Client: Which surface of the Maritalea head-tail connector protein does this minibinder cover?

The target sequence is MTSFLLTGPALEPISLDDAKTFLRVSDVVDDQLISTLIAAARVHVETLTRRAMITQIWRKVLDSWPLNNQVELPLGPFQNLVAVRVFDGDGNPTLLPLTQFVGEDQTAPARIILPRTINGQPNLRVNAAIEIDYQVGFGTGPDDVPEDLKQSLLTLIGHWYQHREAVVMAGSGAIVPLGFDQLIAPYKVMNL

The starting binder is MSFAEELLKELKKRFGNGVSIVYNPPSDEDADDFQVYNPNLTEEEKEEFMEIFRKVKEEYLKRR

Predicted structure:
Amino acid sequence: MTSFLLTGPALEPISLDDAKTFLRVSDVVDDQLISTLIAAARVHVETLTRRAMITQIWRKVLDSWPLNNQVELPLGPFQNLVAVRVFDGDGNPTLLPLTQFVGEDQTAPARIILPRTINGQPNLRVNAAIEIDYQVGFGTGPDDVPEDLKQSLLTLIGHWYQHREAVVMAGSGAIVPLGFDQLIAPYKVMNL
Amino acid sequence: MSFAEELLKELKKRFGNGVSIVYNPPSDEDADDFQVYNPNLTEEEKEEFMEIFRKVKEEYLKRR
């Protein structure tokens, strides 16, 4: 199953000014680098915790409805469904009423509970037949993001800024500072 | 080449280098357990994105 970003966060959980204050940087020479590090740290922590920091919209794509009538969402905290769409054998879309779906955000991962009648619909196409658009995040502003997660972002930014050559050379792998894992541990999703 | 790698290659052709894929840990190496990060797309570009996804998946499954 695959998820796509539809609408990214309107702002970062750590502002450029707050990051510069943390780094004790007063000029603008590294502003673009620091902004890149802020976004990289956010994506890294979102990937590890499966928690979106700032409100964003994702699309999950399924080929068929799961047999257990539950759809796991790869990201939380779940806010609301935006749209549920199905495609028939001719590729014609149908929007399903959202009121028939129940969101559960008390578990990690969050789940969408499907009605028992969900498989009574017309024939779905073979691939990418179901699109679930959902909104996730702690809220619309940095004050909504838990302080320990914001601290984990700052420690990454600080570490990567001090070791700029390692960040550029690594490309695909992130070196993390001591204590980072403890900051994010409460938010990790346990998969069976 | 995995499905995710083939998809990223085709998406970059259309939408440029602003597209990336992040695998979901602790997934096994299932190519379908990933997240696609992309620039903000218009509604028309979202439909184009989905068509690329569907076509790449269809071709990938034929080779399996």

Consultant: It covers the target's N-terminal strand and neighbouring sheet, reaching a helix and nearby loops. The binder's second strand pairs with that N-terminal strand, and its second helix lies over the target's Thr2 and Phe4. All structures and binding effects here are computed, not measured, and may be mistaken.

Client: Do K12R and F53Y give the target a stronger partner?

Consultant: Yes, a stronger one is predicted, and this becomes the parent sequence, the best so far. On the binder's second helix, Tyr53 keeps phenylalanine's packing against the target's Thr2, Val61 and Ala128, loses Phe4, and hydrogen-bonds to Thr2. Its hydroxyl may explain the gain, since binder position 12 makes no steady contact, but neither mutation is tested alone.

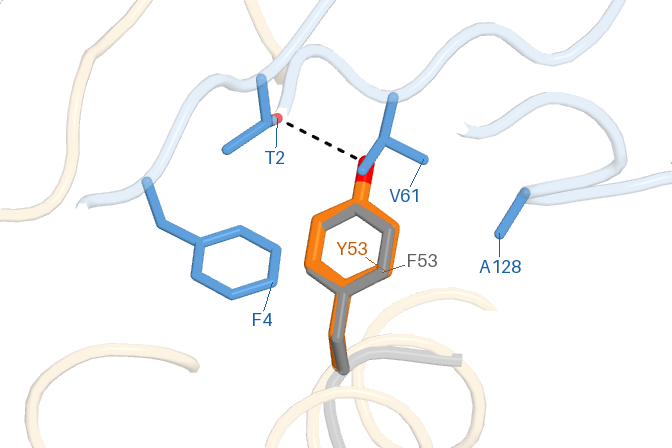
F53Y beside target Thr2, Phe4, Val61 and Ala128, with the old side chain gray, the new one orange and the target blue. The close-ups each come from a single predicted structure, whose polar contacts are dashed; the text goes by what most predictions agree on, which may be fewer bonds.

Client: Following L41I, how does the binder compare with the parent sequence?

Consultant: It is predicted to bind far worse. The binder's loop residue Leu41 only grazes the target's Leu6; isoleucine has no steady contact, and the pose shifts. So small a contact hardly explains the loss.

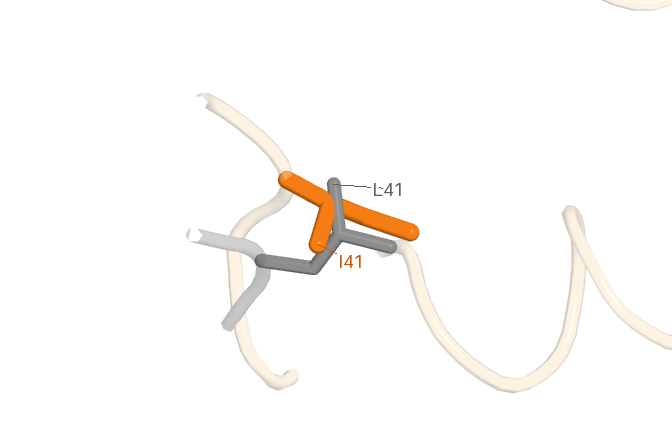
L41I, with no target residue near enough to draw.

Client: What is your verdict on N24V: help, hindrance or neither?

Consultant: A predicted hindrance. In the binder's first strand, Asn24 brushes the target's Arg50 and Pro74. Valine rests against Arg50 and the binder's Pro25 gains a backbone hydrogen bond there, but its Tyr53 leaves the target's Val61. The contacts give no clear cause.

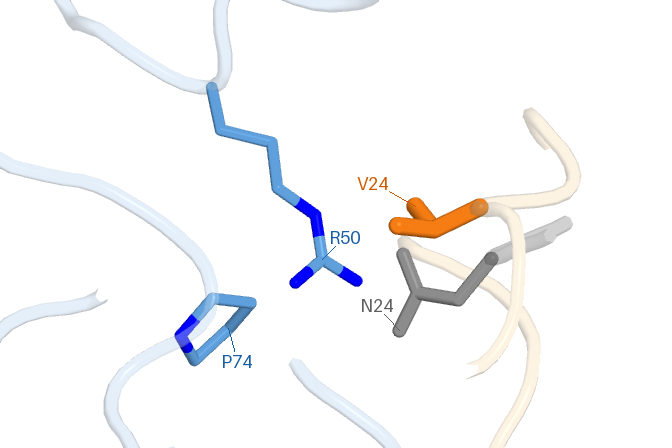
N24V beside target Arg50 and Pro74.

Client: Does the binder bind better with V36T?

Consultant: No, far worse in the prediction. Threonine preserves the binder's strand pairing with the target's Ser3 and Leu5 but loses valine's packing on Phe4. Swapping a methyl for a hydroxyl probably suits that aromatic neighbour poorly.

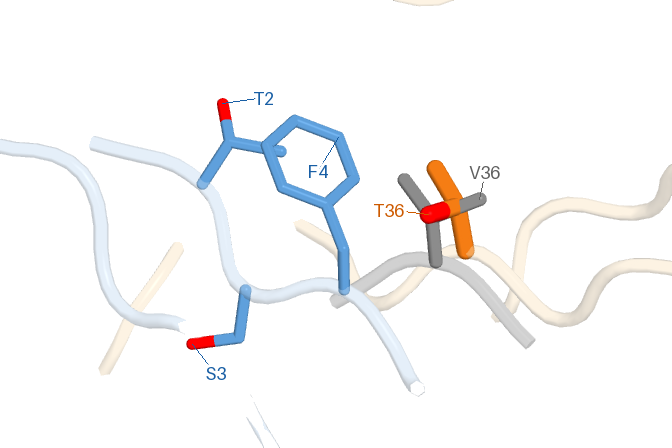
V36T beside target Thr2, Ser3 and Phe4.

Client: What do P26G and F34Q do to binding?

Consultant: They strengthen predicted binding, and both carry forward. The binder's Gln34 keeps phenylalanine's contacts with the target's Thr2 and Ser3 and extends the backbone pairing to Met1. In the binder's loop, Gly26 skims the target where proline had no steady contact, Pro25 hydrogen-bonds to target Arg50, and Ser27 to target Glu72. Glycine's flexibility may let the loop settle, though this step cannot divide the credit.

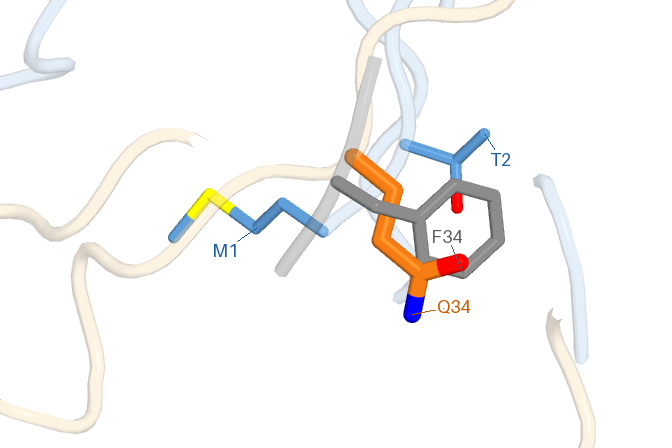
F34Q beside target Met1 and Thr2.

Client: Do D32E and R54G make a stronger partner?

Consultant: No, a far weaker one is expected, with no reliable pose. In the parent sequence, Asp32 pairs its backbone with the target's Met1, and Arg54 lies against the target's Ala128 and Arg125, despite the like charge. Glycine removes that side chain and may loosen the helix, but either mutation could be responsible.

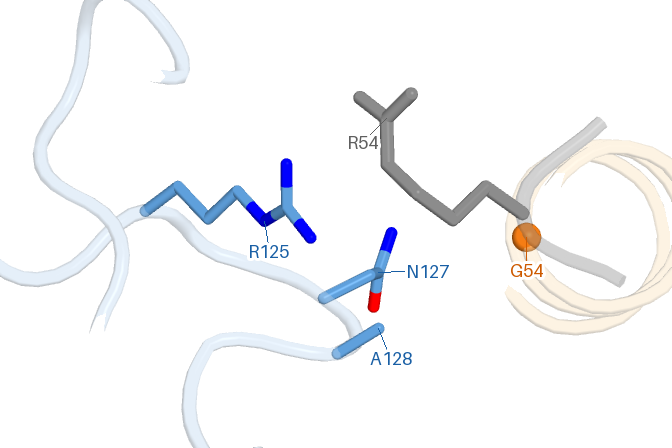
R54G laid onto the earlier pose, beside target Arg125, Asn127 and Ala128.

Client: How does D33Q compare with the parent sequence?

Consultant: Its modelled binding is far worse. In the binder's second strand, Asp33 touches the target's Met1, Thr2 and Pro74, hydrogen-bonds to Ser3 and the Thr2 backbone, and forms a salt bridge with Lys60. Glutamine holds none of these, and the binder's loop loses its bonds to target Arg50 and Glu72. The site appears to need a short, charged hydrogen-bond acceptor.

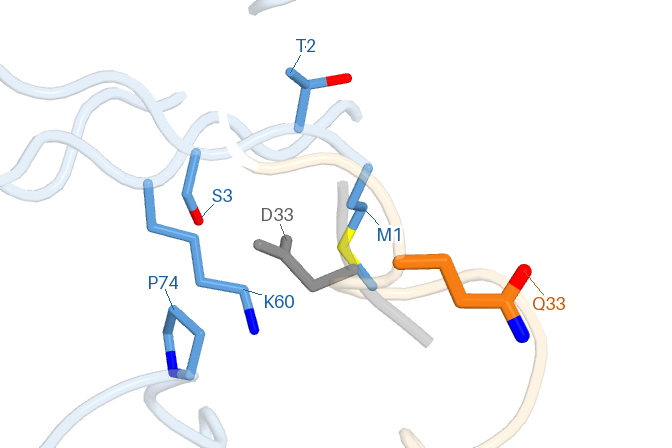
D33Q beside target Met1, Thr2, Ser3, Lys60 and Pro74.

Client: Are D32E and V36I a help or a hindrance?

Consultant: A large predicted hindrance. The binder's Ile36 keeps valine's contacts and adds the target's Thr2, but its Glu32 loses the backbone bond to Met1. The pose moves, and the loop releases target Glu72. D32E is a suspect, appearing in another poor pair, but it is never isolated.

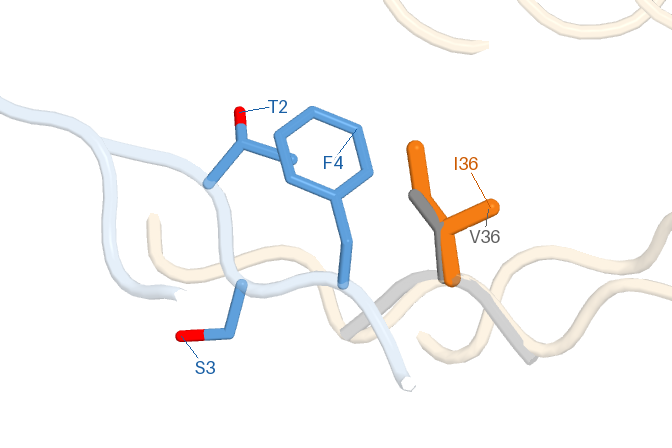
V36I beside target Thr2, Ser3 and Phe4.

Client: Is binding better with P25T and N38R?

Consultant: No, it is computed to be far worse. The binder's Thr25 loses proline's backbone hydrogen bond to the target's Arg50, while its Arg38, like the asparagine before it, only brushes the target's first strand. Contacts with target Glu72 also vanish. Proline may hold the loop in shape, though arginine could share the blame.

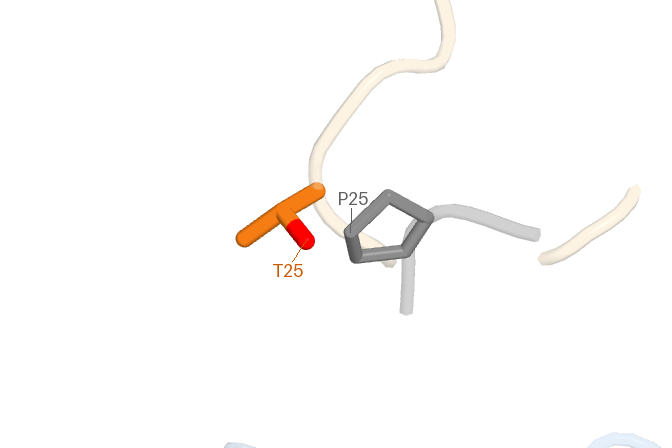
P25T, with the old binder laid onto the new pose and no target residue near enough to draw.

Client: What do Y37F and Y53G do?

Consultant: They greatly weaken predicted binding, leaving no trustworthy pose. The binder's Tyr37 normally rests on the target's Val43 and Trp58, and its Tyr53 covers Thr2, Phe4, Val61 and Ala128. Losing a whole ring at 53 seems costlier than losing a hydroxyl at 37, but the effects are not separated.

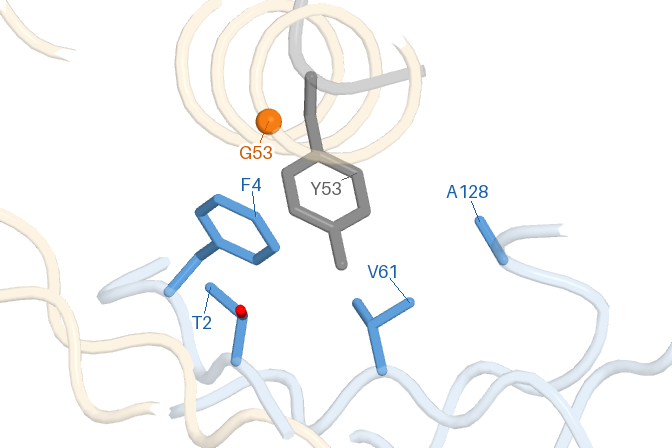
Y53G laid onto the earlier pose, beside target Thr2, Phe4, Val61 and Ala128.

Client: Does F49M give the target a stronger partner?

Consultant: Yes, by prediction, and it joins the parent sequence. Both side chains reach from the binder's second helix to the target's Phe4. The binder's Asn38 gains a hydrogen bond to the target's Leu5 backbone, while its Asp33 loses the Lys60 salt bridge, so that bridge seems dispensable. Flexible methionine may fit more easily beside the paired strands.

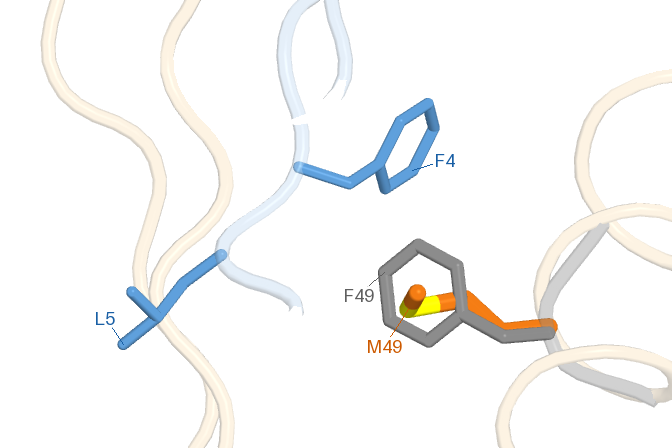
F49M beside target Phe4 and Leu5.

Client: Following V22A and A31H, how does the binder compare?

Consultant: It is expected to bind comparably, so the parent sequence stays. Shrinking the binder's Val22 gives up the target's Thr47, its His31 leans on Glu72 as alanine does, and its Asp33 regains the salt bridge. Both sites may be tolerant, or the effects may cancel.

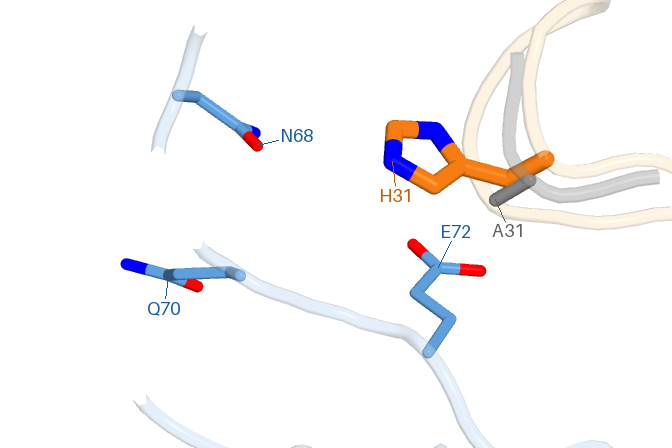
A31H beside target Asn68, Gln70 and Glu72.

Client: What is your verdict on D33Q with Q34F?

Consultant: A large hindrance in the prediction, with no dependable pose. The pair replaces the binder's Asp33, which hydrogen-bonds to the target's Thr2 and Ser3, and its Gln34, which pairs with Met1 and Ser3. D33Q alone is very damaging in the earlier step, so it could suffice here.

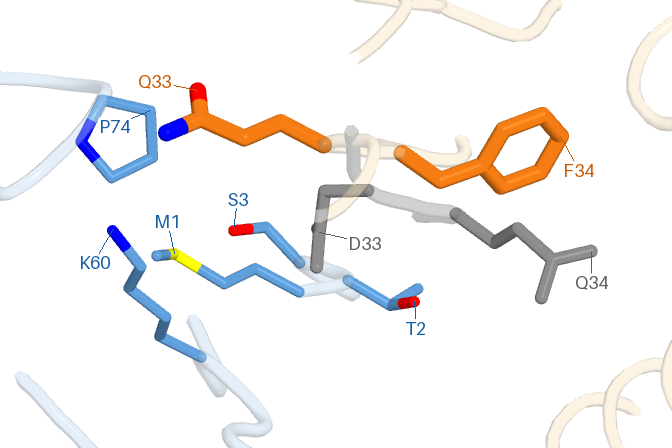
D33Q and Q34F beside target Met1, Thr2, Ser3, Lys60 and Pro74.

Client: Does the binder bind better with G26P?

Consultant: No, worse, as modelled. Restored proline grazes the target's Arg50 and Asn191, where glycine grazes Glu72. The binder's Ser27 loses its hydrogen bonds to Glu72, and its Asp33 the one to Thr2. This suggests that glycine helps by letting its neighbours reach the target.

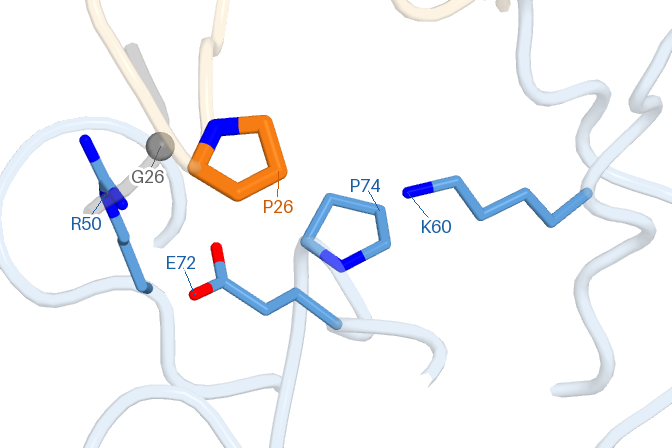
G26P beside target Arg50, Lys60, Glu72 and Pro74.

Client: What does E58D do to binding?

Consultant: Nothing notable is predicted, and it is not kept. On the binder's second helix, aspartate hydrogen-bonds to the target's Asn127, which glutamate hardly reaches, and the binder's Asn24 bonds to Arg50. Such peripheral bonds may gain little over bonds to water.

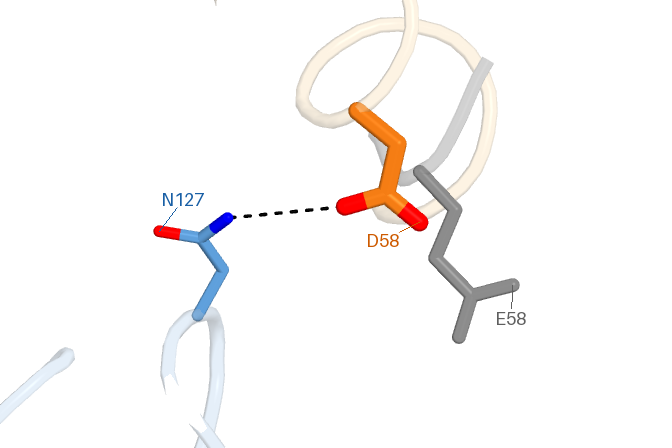
E58D beside target Asn127.

Client: Do D33Y and Q35N make a stronger partner?

Consultant: No, a far weaker one is predicted. The binder's Tyr33 loses aspartate's hydrogen bonds and only skims the target's Trp58, while its Asn35 gives up glutamine's packing on Trp58 and Pro74. The pose shifts, breaking bonds to target Met1 and Glu72. This fits a need for aspartate, although shortening residue 35 may also hurt.

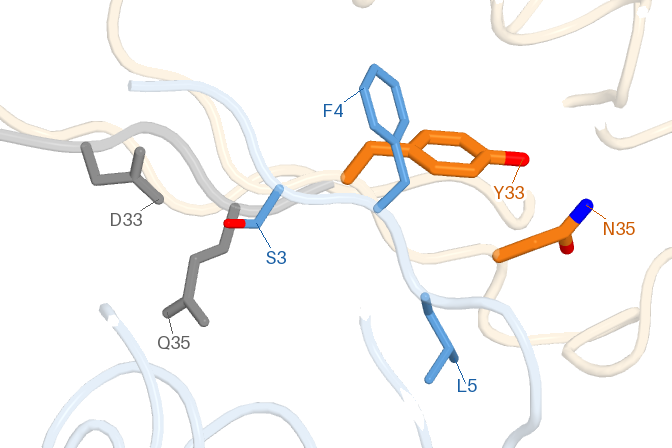
D33Y and Q35N, with the old binder laid onto the new pose, beside target Ser3, Phe4 and Leu5.

Client: How does the binder compare after V36A and Y37N?

Consultant: It is predicted to bind far worse, and no convincing pose emerges. The binder's Val36 ordinarily meets the target's Phe4, and its Tyr37 meets Val43 and Trp58. Smaller residues probably strip hydrophobic packing from both faces of the strand, and they favor strands less.

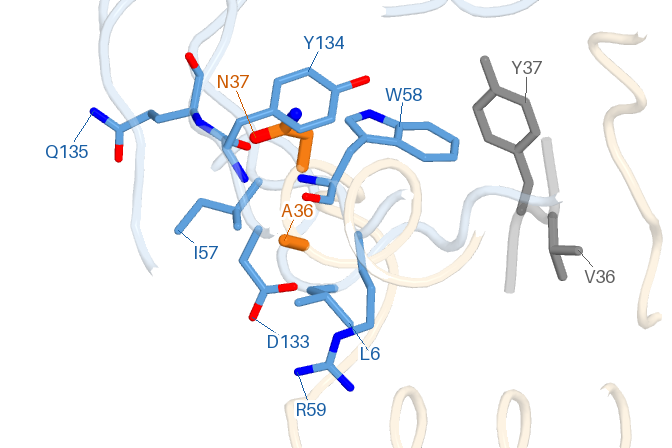
V36A and Y37N laid onto the earlier pose, near target Leu6, Ile57, Trp58 and Arg59.

Client: Which design is best overall, and what does this target want?

Consultant: The best carries K12R, P26G, F34Q, F49M and F53Y, and is predicted to bind far better than the start.

Its sequence is MSFAEELLKELRKRFGNGVSIVYNPGSDEDADDQQVYNPNLTEEEKEEMMEIYRKVKEEYLKRR

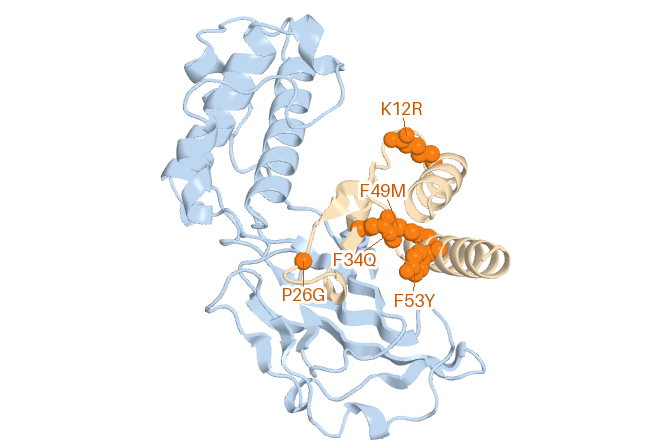
The final complex, with the target pale blue, the binder pale orange and the changed side chains as orange spheres.

Consultant: The predictions favor a binder strand paired with the target's Met1 to Leu5, with aspartate at 33 for hydrogen bonding and valine at 36 against target Phe4. On the binder's helix, they favor flexible, hydrophobic methionine at 49, and in its loop, glycine at 26, apparently freeing Ser27 to reach target Glu72. Evidence from paired mutations also supports keeping the binder's Pro25, Asp32, Gln34, Gln35 and Arg54, with aromatic Tyr37 against target Trp58 and Tyr53 over target Thr2 and Val61.

They disfavor replacing the binder's Asp33, a polar side chain at 36, proline at 26 and glycine in the contacting helix. Even the lightly contacting binder residues Asn24 and Leu41 are better left alone than swapped for valine and isoleucine.